# Designing a minibinder against the toxin VapC4

Target, VapC4 from Planctomycetota: MKFAVIDTDVVSFAFRGDDRYSFYRPVVESTVPMISFMTYAEMRHGALNRNWGERRTNELLTFIENHFAIIQSDKSMADAWAMLRDAATRAGRVLRTADGWVAAAAVSRDIPLVSNNEKDFGYLPNLTLITDPAKRP

Starting binder: MSEEEEEILKKKEKVMAFIKFLIKKAKRFGDDELVEEVKELKKRFKGGEPSEEELDRILEVLEKLMEKLEKKIEEKEEED

Here is the predicted structure of the unmutated complex.
Amino acid sequence: MKFAVIDTDVVSFAFRGDDRYSFYRPVVESTVPMISFMTYAEMRHGALNRNWGERRTNELLTFIENHFAIIQSDKSMADAWAMLRDAATRAGRVLRTADGWVAAAAVSRDIPLVSNNEKDFGYLPNLTLITDPAKRP
Amino acid sequence: MSEEEEEILKKKEKVMAFIKFLIKKAKRFGDDELVEEVKELKKRFKGGEPSEEELDRILEVLEKLMEKLEKKIEEKEEED
Repeated sequence: MKFAVIDTDVVSFAFRGDDRYSFYRPVVESTVPMISFMTYAEMRHGALNRNWGERRTNELLTFIENHFAIIQSDKSMADAWAMLRDAATRAGRVLRTADGWVAAAAVSRDIPLVSNNEKDFGYLPNLTLITDPAKRP
Repeated sequence: MSEEEEEILKKKEKVMAFIKFLIKKAKRFGDDELVEEVKELKKRFKGGEPSEEELDRILEVLEKLMEKLEKKIEEKEEED
């Protein structure tokens, strides 16, 4: 049985029916998908920032509840976060806090991350990244 | 949290993820009987504090149910 962490961008593609989801659909459907607590927070914040009404917000929350289990933070995830942040610094990069938690969820559980953001994840150690090789802005 | 407690939590995460995945896949295929079977398993899982051994048994049941569903899907595709 294969599990995967789905990053915020891919969850958003799936929810909105974005054409970019077509590459990720077979991967997501062949794995047991999970999301980081941070992805939940980012999706929830996006709804607030866009001033979504109650009905639209509930559609999002129901979508998340029906399709994913949420990985909560714990000590092993915090340890992974620290290691990934340090590795990014040594590589001359800045790992954003939110990206760090998403990657740490995958690393701490030893499962792959599915994300369209190869730039911010592809160089990180101990992370298996599944990403569309043919990206467009 | 102890190392043992953390491992139980991680298995609970996997069990819940697998339950949601299997319900979704069974619904899409139209296997209402399987949907109800997995929902009953979900109720028992949420109603207790399962041991690590019980979590392992739940995962085994879920894997068998998934294999059953995959076989039904394959049979349907061959029919077409």

All structures and changes in binding described here come from computation, not experiment.

## Trial 1

Q: The template, meaning the best design so far, is initially the starting binder. Its Glu6 hydrogen-bonds to the backbone of target Ser76, near Asp74, and its Lys25 grazes target Glu29. What do the replacements Glu6His and Lys25Glu do?

A: Predicted affinity decreases. His6 rests against target Asp74 without the hydrogen bond, and Glu25 finds no steady partner. Either change could be responsible.

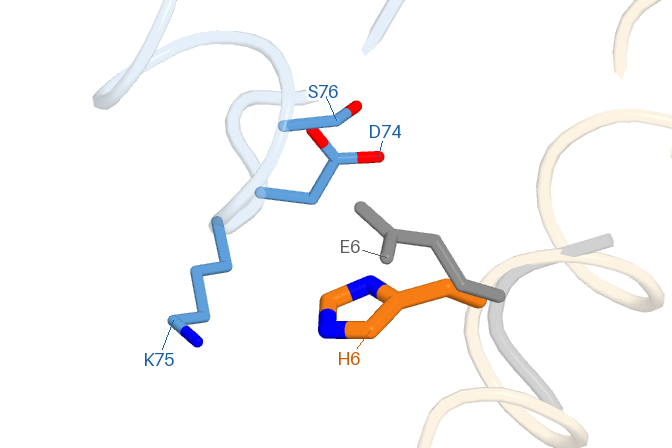
Glu6His beside target Asp74, Lys75 and Ser76, with the old side chain gray, the new one orange and target residues blue. The close-ups each come from a single predicted structure, whose polar contacts are dashed; the description keeps to bonds found in a majority of the models.

## Trial 2

Q: Binder Ala17 lies against target Met34, while Met66, on the binder's third helix, brushes target Met1. How do Ala17Glu and Met66His fare?

A: They come out behind in the prediction. The binder docks differently, with Glu17 touching target Ile71 and pairing with Arg109, but also nearing the like-charged Asp74. His66 makes no lasting contact. The original pose may lack room for glutamate at 17.

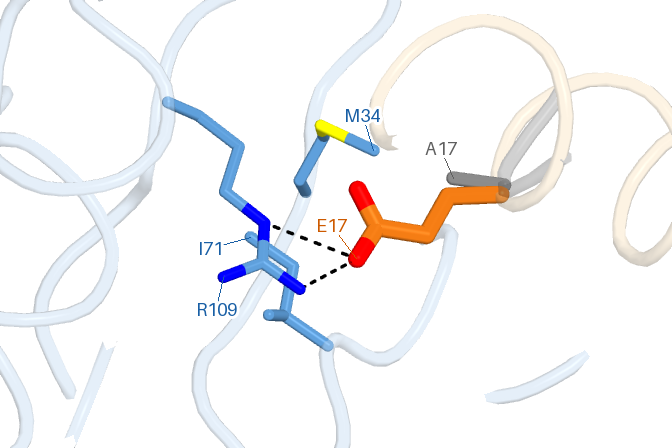
Ala17Glu with target Met34, Ile71 and Arg109, the old binder overlaid on the new pose.

## Trial 3

Q: Binder Lys10 hydrogen-bonds to target Ser76 and presses against Arg109, another positive residue. What follows from Lys10Ile?

A: It is predicted to strengthen binding and enters the template. Ile10 keeps the contact with target Arg109, probably helping by removing repulsion. Binder Lys14 also gains a hydrogen bond to that arginine's backbone.

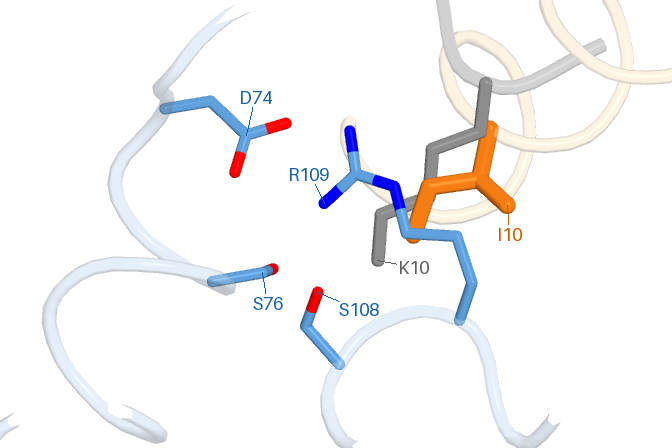
Lys10Ile with target Asp74, Ser76, Ser108 and Arg109.

## Trial 4

Q: Besides bonding to the backbone of target Arg109, binder Lys14 leans on target Phe3. Binder Arg28 now only skims target Glu29. What about Lys14Val with Arg28Tyr?

A: Predicted affinity decreases sharply, and no reliable binding arrangement emerges. Valine cannot make lysine's side-chain hydrogen bond, a plausible cause, though Tyr28 may contribute.

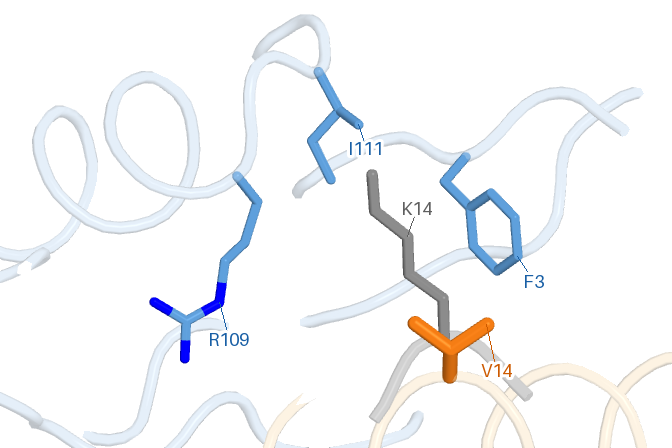
Lys14Val with target Phe3, Arg109 and Ile111.

## Trial 5

Q: Binder Glu13 lies along target Met34 and Ile71 and forms a salt bridge with Arg109. What is the effect of Glu13Ile?

A: This single replacement is predicted to be highly damaging, leaving the binder's placement uncertain. Isoleucine could suit the nonpolar neighbors but cannot pair with arginine, which suggests that the salt bridge is an anchor.

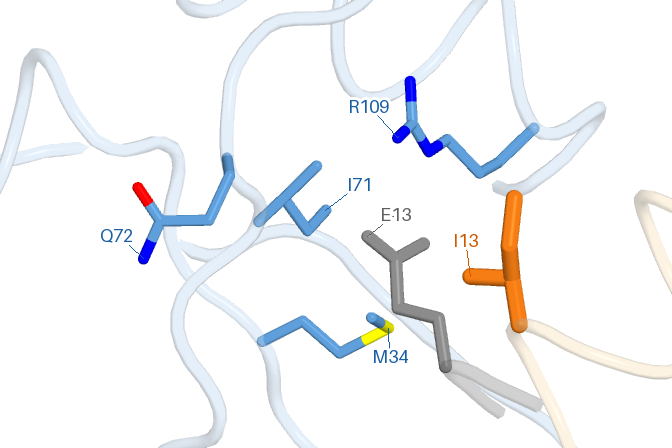
Glu13Ile with target Met34, Ile71, Gln72 and Arg109.

## Trial 6

Q: Binder Phe18 contacts target Met1, Phe3 and Val32, and Lys25 sits at the edge of target Glu29. How does the binder respond to Phe18Tyr and Lys25Leu?

A: It comes out far behind in the prediction. Tyr18 retains only target Met1, Leu25 has no steady contact, and binder Lys14 loses its backbone bond. The added hydroxyl may fit this nonpolar patch poorly, but its effect is not isolated.

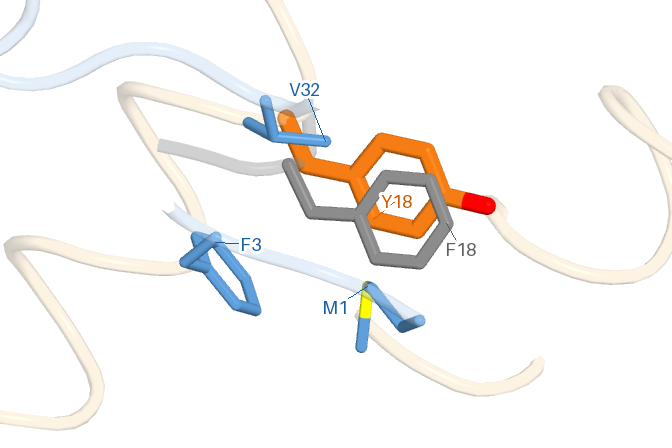
Phe18Tyr with target Met1, Phe3 and Val32.

## Trial 7

Q: Binder Phe21 covers target Thr31, Val32 and Pro33. What happens when Phe21Tyr accompanies Lys25Gly, which removes the side chain near target Glu29?

A: The pair is predicted to weaken binding greatly. Tyr21 loses target Pro33, Gly25 holds no contact, and binder Lys14 again loses its backbone bond. The hydroxyl may displace the ring, or glycine may loosen the helix.

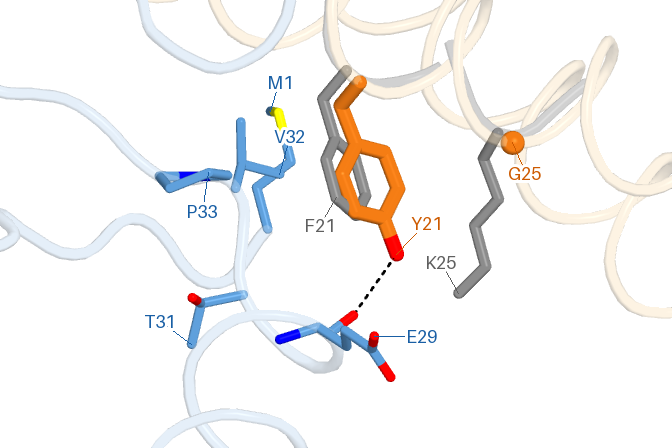
Phe21Tyr and Lys25Gly with target Met1, Glu29, Thr31, Val32 and Pro33.

## Trial 8

Q: Binder Glu13 pairs with target Arg109, and Lys24 touches and hydrogen-bonds to target His67. What do Glu13Tyr and Lys24Tyr bring?

A: They are predicted to be severely deleterious, and the binder has no dependable pose. Losing the salt bridge may be sufficient, as Glu13Ile suggests, so Tyr24 cannot be judged separately.

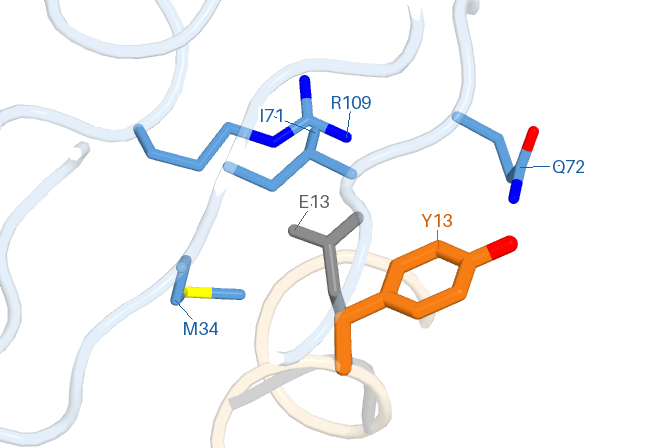
Glu13Tyr with target Met34, Ile71, Gln72 and Arg109, the variant overlaid on the earlier pose.

## Trial 9

Q: Binder Phe18 spans target Met1, Phe3 and Val32, while Lys24 bonds to target His67. Where do Phe18Ala and Lys24Ile leave the design?

A: It comes out ahead in the prediction and becomes the template. Ala18 touches only target Phe3, and Ile24 settles against target Asn66. A smaller residue at 18 might let the helix seat better, but the contacts alone do not explain the gain or assign the credit.

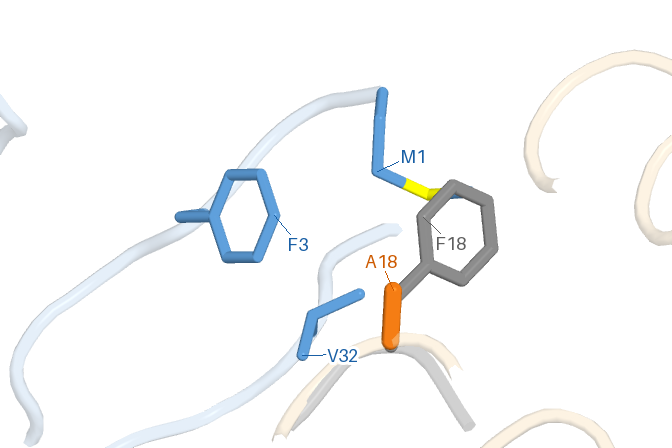
Phe18Ala with target Met1, Phe3 and Val32.

## Trial 10

Q: Leu62, on the binder's third helix, scarcely reaches target Met1. What does Leu62Arg do?

A: Predicted affinity decreases steeply. Arg62 does rest on target Met1, so the contacts offer no explanation. Perhaps a charge here disturbs the packing between the binder's own helices.

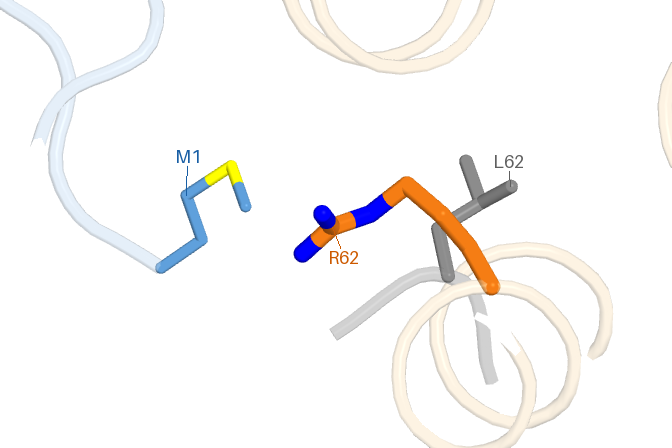
Leu62Arg with target Met1.

## Trial 11

Q: Binder Lys25 grazes target Glu29, and Glu70, on the third helix, has no steady target partner. How do Lys25Arg and Glu70Leu perform?

A: Together they are predicted to be beneficial, and both join the template. Arg25 hydrogen-bonds to the backbone of target Val28 and Thr31, and Leu70 meets target Ser30. Arginine's branched tip can reach several carbonyls at once, though either replacement may supply the gain.

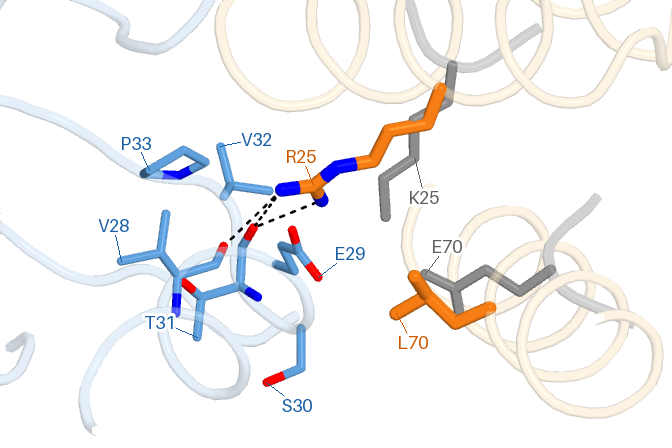
Lys25Arg and Glu70Leu with target Val28, Glu29, Ser30, Thr31, Val32 and Pro33.

## Trial 12

Q: Binder Ala17 lightly touches target Phe3, Val32, Met34 and Ala69, while Phe21 now rests on target Pro33, His67 and Phe68. What comes of Ala17Tyr and Phe21Leu?

A: They are predicted to weaken binding substantially. Tyr17 contacts target Met34 and Ala69 and bonds to the Ile70 backbone, while Leu21 trades target Phe68 for Val32. Binder Glu13 loses its nonpolar contacts, so the larger residue at 17 may be crowding it out.

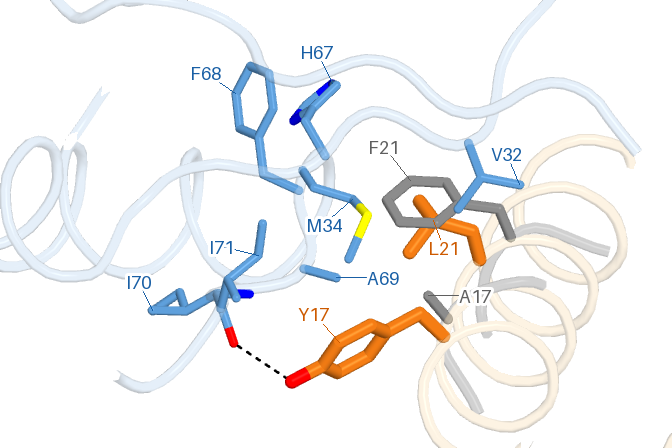
Phe21Leu and Ala17Tyr with target Val32, Met34, His67, Phe68, Ala69, Ile70 and Ile71.

## Trial 13

Q: Binder Glu13 bridges to target Arg109, and Ala17 sits one turn away near target Met34. What results from Glu13Lys with Ala17Glu?

A: The design falls far behind in the prediction. Glu17 takes over target Arg109, and Lys13 engages target Asp74 and Ser76. However, the pose shifts and binder Lys20 loses its bonds to target Glu65. The new charge pairs apparently cannot compensate for the displacement.

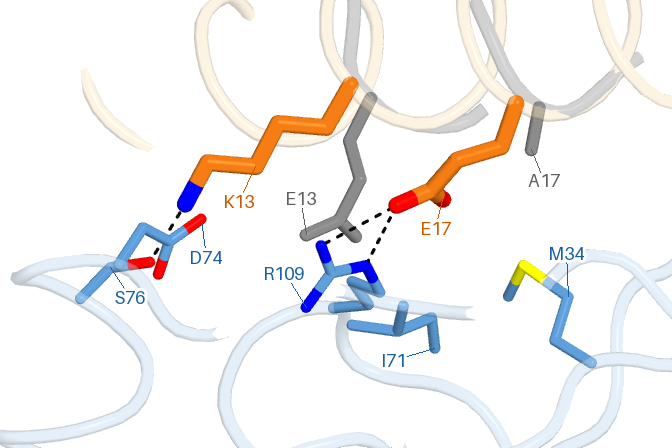
Glu13Lys and Ala17Glu with target Met34, Ile71, Asp74, Ser76 and Arg109, the old binder overlaid on the new pose.

## Trial 14

Q: Binder Arg25 bonds to the backbone of target Val28 and Thr31, and Leu70 touches target Ser30. What is the result of Arg25Lys and Leu70Phe?

A: Predicted affinity decreases. Lys25 makes neither backbone bond, and Phe70 only skims target Glu29 and Ser30. Positive charge alone seems insufficient at 25, although the ring at 70 may share the blame.

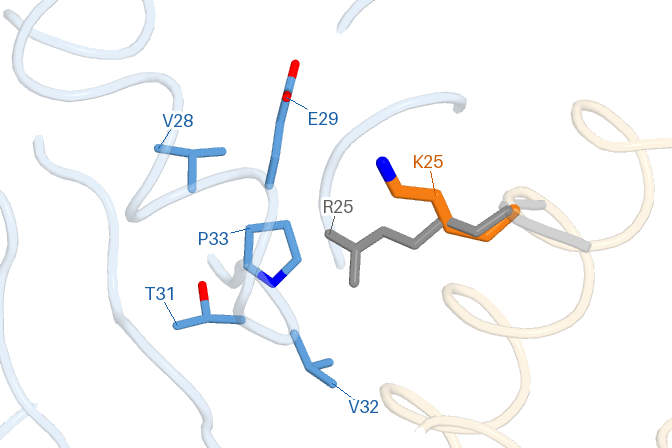
Arg25Lys with target Val28, Glu29, Thr31, Val32 and Pro33.

## Trial 15

Q: Binder Lys14 contacts target Phe3 and bonds to the Arg109 backbone, while Glu63 bonds to the backbone of target Met1. How do Lys14Ile and Glu63Ala compare with the template?

A: They are predicted to be deleterious. Ile14 lies against target Phe3 and Met34, and Ala63 still touches target Met1, but both hydrogen bonds are gone. Nonpolar contact probably fails to replace them.

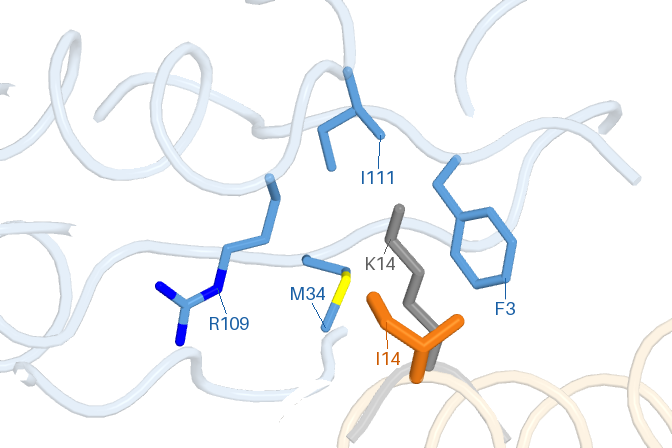
Lys14Ile with target Phe3, Met34, Arg109 and Ile111.

## Trial 16

Q: Binder Glu6 rests on target Lys75 and hydrogen-bonds to Ser76. What does Glu6Ser change?

A: It is predicted to be roughly neutral, and the template keeps Glu6. Ser6 hardly reaches target Ser76, so the glutamate's contacts appear to contribute little.

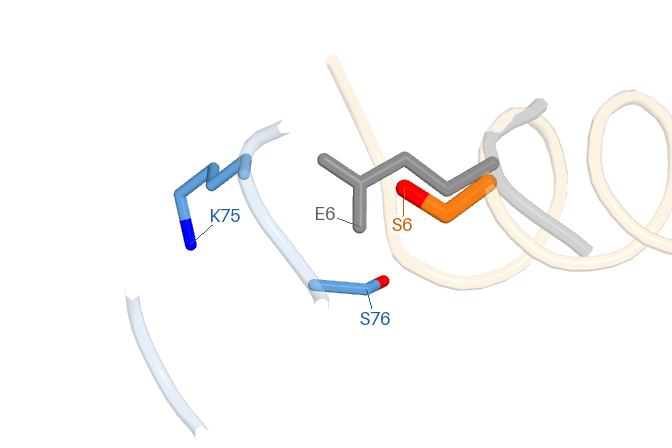
Glu6Ser with target Lys75 and Ser76.

## What VapC4 wants from a binder

The best design, from trial 11, carries Lys10Ile, Phe18Ala, Lys24Ile, Lys25Arg and Glu70Leu. It comes out far ahead of the start in the prediction, with a confidently modelled interface.

Final binder: MSEEEEEILIKKEKVMAAIKFLIIRAKRFGDDELVEEVKELKKRFKGGEPSEEELDRILEVLEKLMEKLLKKIEEKEEED

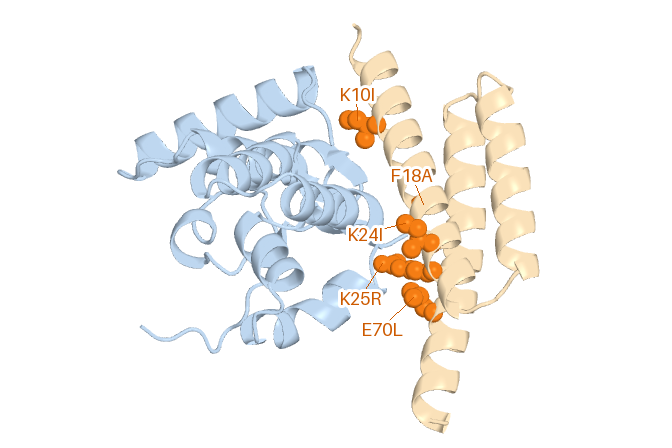
The final complex, with the target pale blue, the binder pale orange and side chains that differ from the start as orange spheres.

The binder's first helix carries most of the interface. Around target Arg109, the predictions favor a nonpolar residue at binder position 10, glutamate at 13 for the salt bridge, and lysine at 14 to reach the backbone. The evidence is clearest for 10 and 13, each tested alone.

Paired replacements suggest alanine at 17 and 18, phenylalanine at 21, isoleucine at 24, and arginine at 25 for the backbone of target Val28 and Thr31. Binder Lys20, never replaced, pairs with target Glu65. On the third helix, Glu63 and Met66 meet target Met1, and Leu70 meets target Ser30. Binder position 6 tolerates serine.

The predictions argue against removing the negative charge at 13 or placing arginine at 62. More tentatively, they disfavor larger residues at 17, valine or isoleucine at 14, and tyrosine at 18 or 21.